Our target is a curlin from the bacterial order Hyphomicrobiales. The site is a face of strands rich in aromatic side chains, with a helical stretch and a group of positively charged residues alongside it.

Here is the target: MTSRITNTMMAALAAALIASTALPDPASAGGSVSFSHTPSSDRSVRALRAGLQFYSLYKGLKNGANIRQRGWNNAAGIAQYGSGNQGIIRQKGSGHSATLRQTGKENAYGIFQFGKNTSANVSQYGNGQAGTTFQFGW

We start from this nanobody: EVQLQESGGGLVQAGGSLRLSCAASGSLASFDFAGWYRQAPGKQREVVAVIDIGGIPYYVDSVKGRFTISRDNAKNTVYLQMNSLKPEDTAVYYCNVEFDTDDKPGEWGKGTLVTVSS

Backbone model:
């Protein structure tokens, strides 16, 4: 971790777009599951924010907006407006689509997509909020 | 290579309890995300519970308050404690894990049968 990278991102889009071809998400065979956790108590929010920070350190991710893609036909974007926001999108597999918009200060969100053909669009508006979305498709 | 071993299924009377285990073995067995799924005869596979790397559990509504998912990272094992079992819980239960490396696809277990008699 180095403080020299702290100028990651004020009003700028912190987009790490991967040149992938997105597949359509029609009614396909198989199944999927999606869970979101957006705590409301101050204690639970601080715990989740700390957990996302530890996850970032564990995976070697930089502060700000981080997109990590493995596989094919995955598409992701993070837009951050304000300061101190932490956005994580991890896609593993194929055909995933995710967007994350964070407006305000000190918000944190992680979107984690595995398997096939999941889709998530998340917006945070406010300060000091935290959340995660986990998706698995088969 | 990683192998998944489910255990703990069996026959139990309604109101009873079972504990399922899913252990990953092999050199790259640590996981970021794991879950239990079930498939009853004539039905599609459905989610039961999942647990993330931070230990936050998620449950389908039909099992909330009765089932508890947990993980033991030292043993690379995920558990499903099933209490107050109902005949409707009868199914083959599968685990699925997503490993903490990006170079390896997730794995399904072979399944363990749970039968709940009335």
């Amino acid at each position: 971790m180095t403080s020299r990278i702290t100028n990651t991102m004020m009003a700028a889009l912190a987009a790490a777009l991967i040149a992938s071809t997105a597949l359509p998400d029609p009614a396909s065979a198989g199944g999927s599951v999606s869970f979101s956790h957006t705590p409301s108590s101050d204690r639970s929010v601080r715990a989740l924010r700390a957990g996302l920070q530890f996850y970032s350190l564990y995976k070697g991710l930089k502060n700000g907006a981080n997109i990590r893609q493995r596989g094919w036909n995955n598409a992701a974007g993070i837009a951050q407006y304000g300061s101190g926001n932490q956005g994580i999108i991890r896609q593993k597999g194929s055909g995933h689509s995710a967007t994350l918009r964070q407006t305000g200060k000190e918000n944190a969100y992680g979107i984690f997509q595995f398997g096939k053909n999941t889709s998530a669009n998340v917006s945070q508006y406010g300060n000091g909020q935290a959340g995660t979305t986990f998706q698995f498709g088969w | 290579e990683v192998q998944l071993q489910e255990s703990g299924g069996g026959l139990v009377q309604a109101g009873g309890s079972l504990r399922l285990s899913c252990a990953a073995s092999g050199s790259l067995a640590s996981f970021d995300f794991a879950g239990w799924y079930r498939q009853a005869p004539g039905k599609q596979r459905e989610v039961v519970a999942v647990i993330d790397i931070g230990g936050i559990p998620y449950y389908v509504d039909s099992v909330k308050g009765r089932f508890t998912i947990s993980r033991d990272n030292a043993k690379n094992t995920v558990y499903l404690q099933m209490n107050s079992l109902k005949p409707e819980d009868t199914a083959v239960y599968y685990c699925n894990v997503e490993f903490d490396t990006d170079d390896k696809p997730g794995e399904w277990g072979k399944g363990t049968l749970v039968t709940v008699s009335s």

The structures we discuss are predictions, and every change in binding is calculated from them rather than measured.

At the outset, the binder's framework and its CDR1 and CDR2 loops cover the aromatic face, while CDR3 and binder D32 meet the positive charges. We compare each variant with the incumbent, the best design so far. Substitutions always refer to the binder.

## Variant 1: D32E/I53F

The pair D32E/I53F is favored by the calculation. Binder E32 keeps the aspartate's salt bridges to target K59 and R90, adding a hydrogen bond to Y55 and packing against R90 and F114. Binder F53 stays against target Y55 but trades target Y58 for F112 and F134. A longer acid and a ring among rings both seem suitable, though we cannot divide the credit. Both are carried forward.

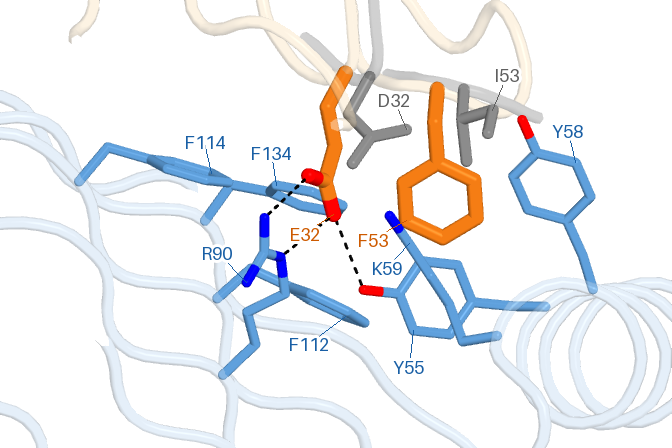
D32E/I53F near target Y55, K59, R90, F112 and F134, with old side chains gray, new ones orange and target residues blue. Only one of the repeated predictions is pictured each time, with dashes for its possible hydrogen bonds; only those that persist from model to model count as bonds in the text.

## Variant 2: D102W/P105S

D102W/P105S is predicted to impair binding severely. In the incumbent, D102 forms salt bridges with target R68 and R90, while binder P105 only grazes target K92. The variant cannot be placed reliably, so we have no new contacts to read. Losing the acid is a plausible cost, but so is loosening the loop by removing its proline.

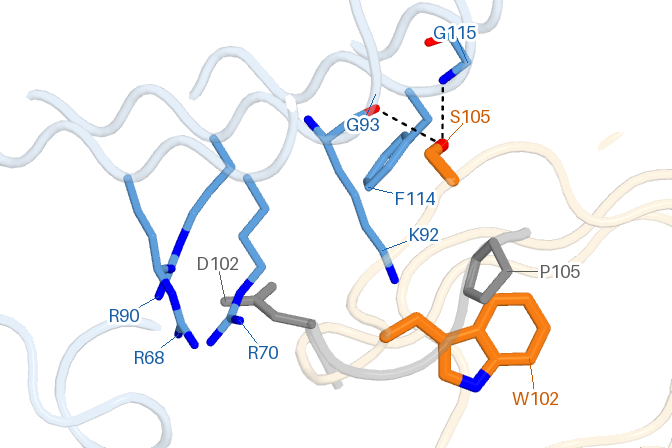
D102W/P105S beside target R68, R70, R90 and K92.

## Variant 3: F33L

On its own, F33L is predicted to improve binding. The phenylalanine lies against target F114, F134 and F136; leucine keeps F114 and F134 and gives up F136. The contacts alone do not explain the gain, although a smaller hydrophobic side chain may fit more easily among these rings. L33 joins the incumbent.

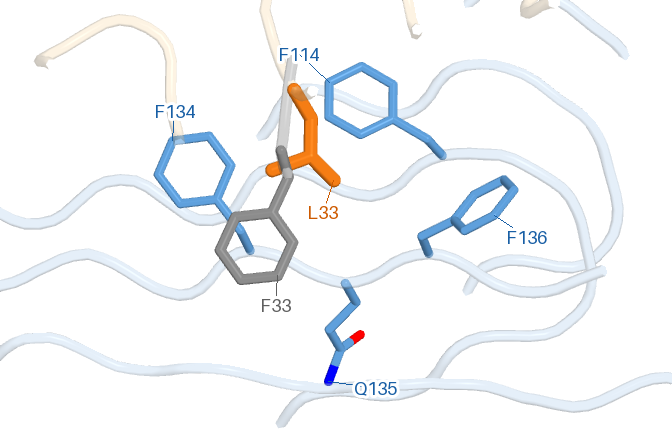
F33L with target F114, F134 and F136.

## Variant 4: N96L

The calculation strongly disfavors N96L. Either side chain rests on target F136, but elsewhere binder E32 loses its salt bridge to target K59. Leucine next to a phenylalanine sounds attractive, yet its shape may disturb how the binder sits. The local contact offers no explanation.

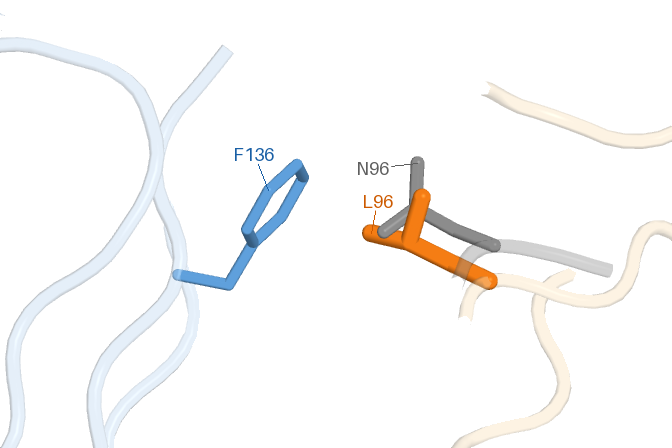
N96L next to target F136.

## Variant 5: E32L/D102S

With E32L/D102S, predicted binding is greatly impaired. Binder L32 finds target Y55, F112 and F134, but cannot make the glutamate's hydrogen bond or salt bridges. Binder S102 hardly reaches target R90, with which the aspartate pairs, and the binder shifts. Stripping acids from beside a positive patch is the likely problem, though their separate shares are unknown.

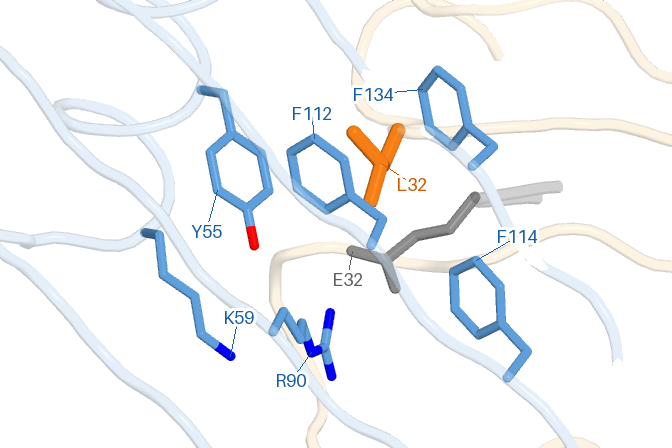
E32L among target Y55, K59, R90, F112 and F134.

## Variant 6: Y58G/E98K

Y58G/E98K is heavily disfavored by the calculation. In the incumbent, binder Y58 lies on target F35 and H37, and binder E98 pairs with target K92 while touching F114. No dependable arrangement emerges for the variant. Glycine removes a packing surface and lysine puts like charges together, so either could be responsible.

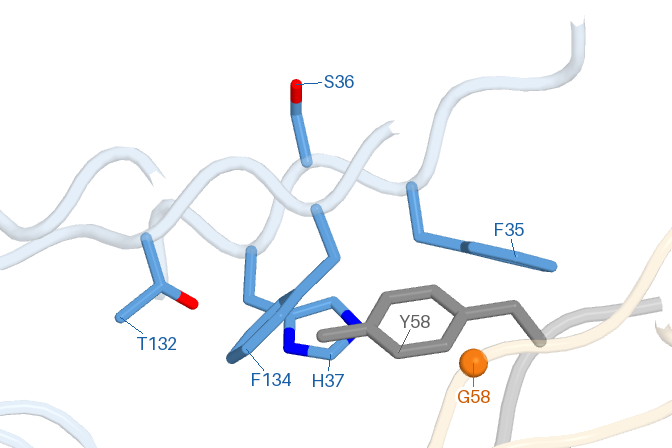
Y58G near target F35, H37 and F134.

## Variant 7: G54L

Next comes G54L, which the calculation favors. Glycine makes no lasting contact with the target, whereas leucine reaches target G51 in a helix. Having no side chain, a helical glycine leaves a shallow hollow, and the leucine plausibly fills it. We carry L54 forward.

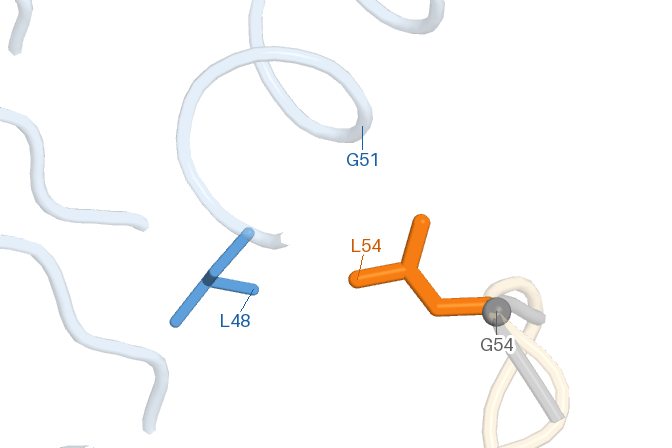
G54L beside target L48 and G51.

## Variant 8: E98Y

E98Y is predicted to impair binding sharply. Tyrosine keeps the glutamate's contact with target F114 and adds F136. Meanwhile, binder N96 leaves target F136, binder Y37 leaves target W138, and binder T101 loses its backbone hydrogen bond to target K92. The bulky ring may gain its place at its neighbors' expense.

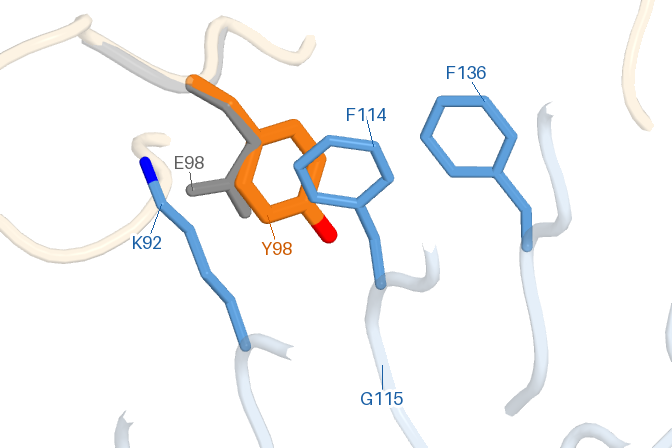
E98Y near target K92, F114 and F136, with the old binder laid onto the new pose.

## Variant 9: T101I

T101I leaves predicted binding essentially unchanged. The binder shifts, but isoleucine makes the same backbone hydrogen bond to target K92 as threonine does. That fits a contact which depends little on the side chain. The incumbent keeps T101.

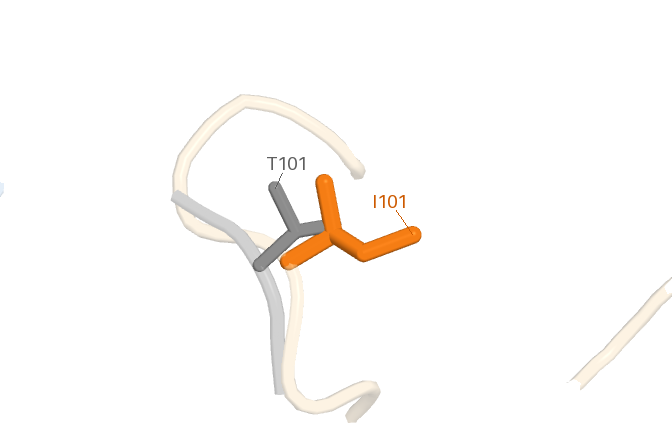
T101I, with no target residue close enough to draw.

## Variant 10: D102I

D102I is disfavored by the calculation. The aspartate's salt bridges to target R68 and R90, and its packing against R70, give way to a backbone hydrogen bond with target K92. Binder E98 and D100 pick up salt bridges to target K92 and R90, respectively, but these apparently do not compensate.

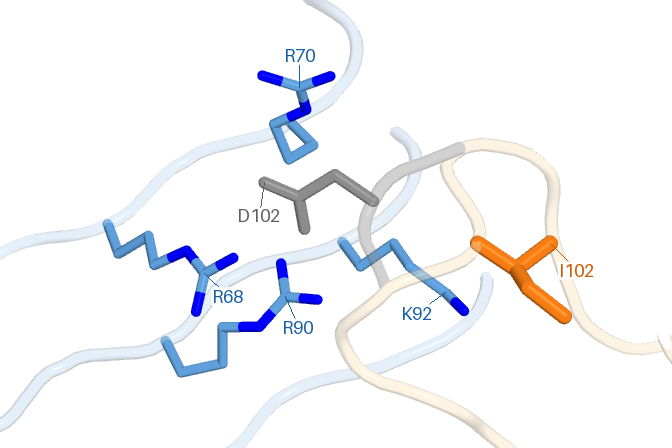
D102I with target R68, R70, R90 and K92.

## Variant 11: D102N

D102N is predicted to impair binding. Asparagine hydrogen-bonds to target K92 instead of pairing with the arginines, and the binder moves, its other acids finding new partners. This is a useful comparison, because asparagine is nearly the size of aspartate but neutral. Together with the isoleucine result, it points to charge as what matters here.

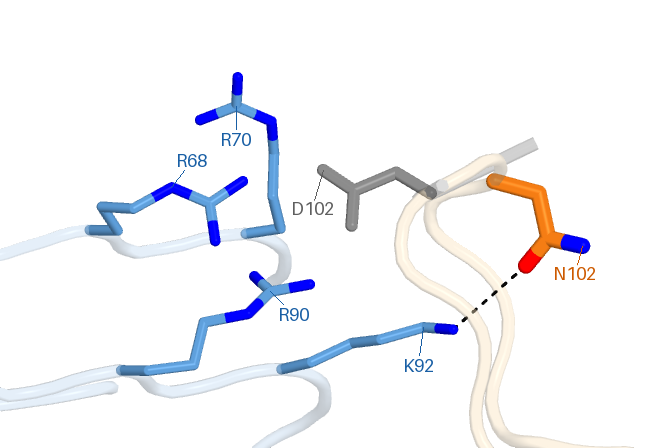
D102N alongside target R68, R70, R90 and K92.

## Variant 12: D52S/D100A

The calculation favors D52S/D100A. Binder S52 touches target F134 as the aspartate does, while binder A100 keeps the backbone hydrogen bond to target K59 and adds another to R90. Binder L33 now reaches target F35, and binder L54 reaches target T132, although some packing is lost elsewhere. Removing a charge beside an aromatic ring may lower the cost of shedding water, but neither substitution is tested alone. Both enter the incumbent.

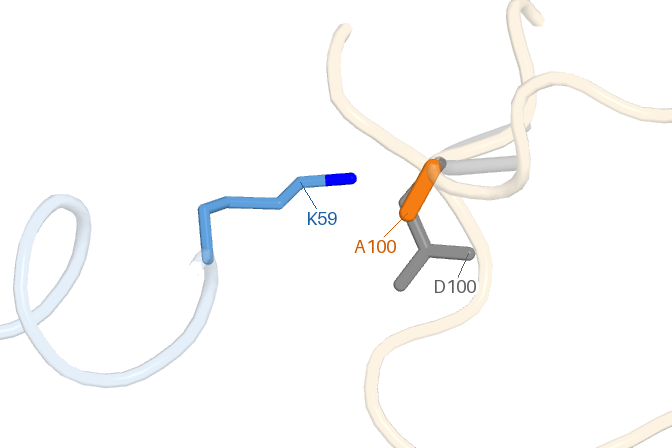
D100A next to target K59.

## Variant 13: F53S

F53S is expected to impair binding. Phenylalanine nestles among target Y55, F112 and F134, whereas serine only brushes F134. This single substitution suggests that the ring contributes by covering a hydrophobic cluster that a small polar group cannot.

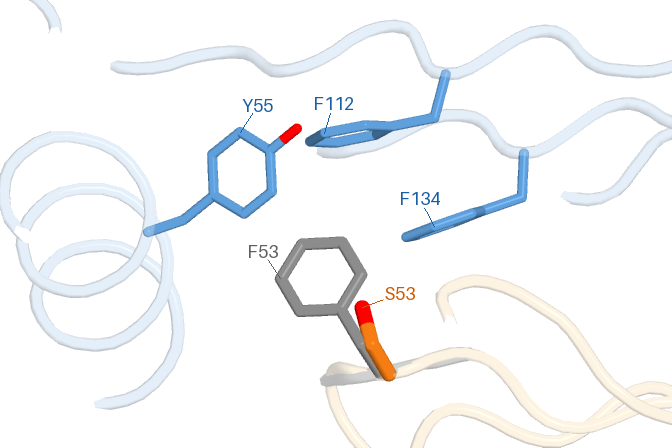
F53S among target Y55, F112 and F134.

## Variant 14: L54Y/E98T

L54Y/E98T is strongly disfavored by the calculation. By now binder L54 spans target L48, G51, T132 and F134, and tyrosine retains only L48. Binder T98 keeps target F114 but loses F136, and polar links from other binder residues to target K59, R90 and K92 break. Poorer packing at either position could contribute.

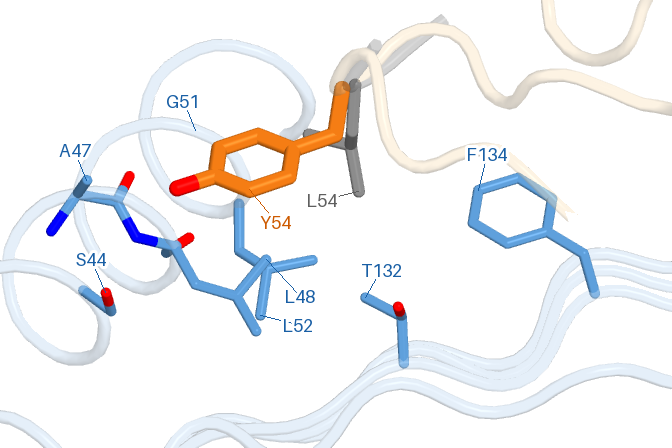
L54Y near target L48, G51, T132 and F134.

## Variant 15: K104R

The calculation is about indifferent to K104R. Lysine and arginine both make a backbone hydrogen bond to target K92, and both are positive, so little appears to change at the interface. The incumbent retains K104.

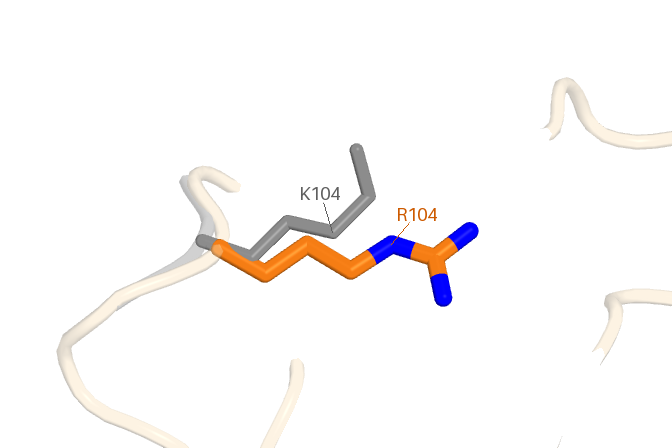
K104R, with no target residue near enough to appear.

## Variant 16: L54Y/D102E

Together, L54Y/D102E are predicted to impair binding. Binder Y54 lies along the target helix and hydrogen-bonds to the backbone of A47 and L48, but lacks the leucine's reach to target T132 and F134. Binder E102 forms salt bridges with target K59, R68 and R90, yet gives up the aspartate's contacts with R70. The new polar contacts seem not to repay these losses, and we cannot blame either substitution alone.

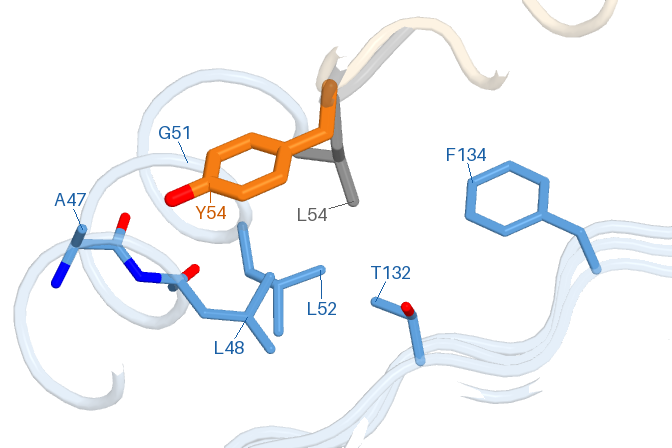
L54Y with target A47, L48, G51, T132 and F134.

## Variant 17: E32W

For E32W, the calculation predicts a large impairment of binding. Tryptophan settles against target G51, L52, Y55 and F112, forfeiting the glutamate's salt bridges to K59 and R90 and its hydrogen bond to Y55. The binder shifts and its framework contacts rearrange. As in the variant containing E32L, hydrophobic packing appears a poor replacement for the acid.

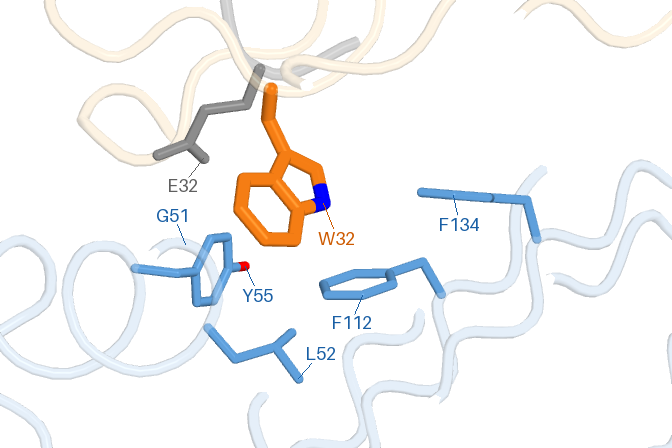
E32W near target G51, L52, Y55 and F112, with the old binder superimposed on the new pose.

## What this target wants

The overall best is variant 12, which carries D32E/F33L/D52S/I53F/G54L/D100A. It is predicted to bind far better than the starting design, and its interface is modelled with confidence.

Its sequence is: EVQLQESGGGLVQAGGSLRLSCAASGSLASFELAGWYRQAPGKQREVVAVISFLGIPYYVDSVKGRFTISRDNAKNTVYLQMNSLKPEDTAVYYCNVEFATDDKPGEWGKGTLVTVSS

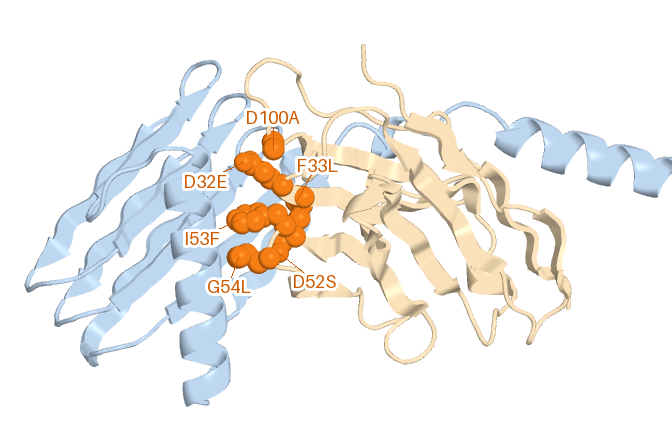
The whole final complex, with the target pale blue, the binder pale orange and the side chains that differ from the start as orange spheres.

At the target's positive patch, the predictions favor well-placed acids: a glutamate at binder position 32, reaching target K59, R90 and Y55, and an aspartate at binder position 102, beside target R70 and R90. Not every acid is needed, since serine at binder position 52 and alanine at 100 are favored together.

On the hydrophobic face, they favor binder L33 against the target's phenylalanines, an aromatic ring at binder position 53, and a leucine at 54 that links the target's helix and strand. Binder Y37, V47, V50, Y58 and W108 cover more of that face, though none is tested alone. Binder positions 101 and 104 make backbone hydrogen bonds and tolerate the substitutions tried.

The predictions argue against removing the charge at binder positions 32 and 102, shrinking 53 to a small polar residue, or replacing binder N96 with leucine or E98 with tyrosine. Even on this aromatic target, they favor added hydrophobic bulk only where it fits and leaves the surrounding polar contacts in place.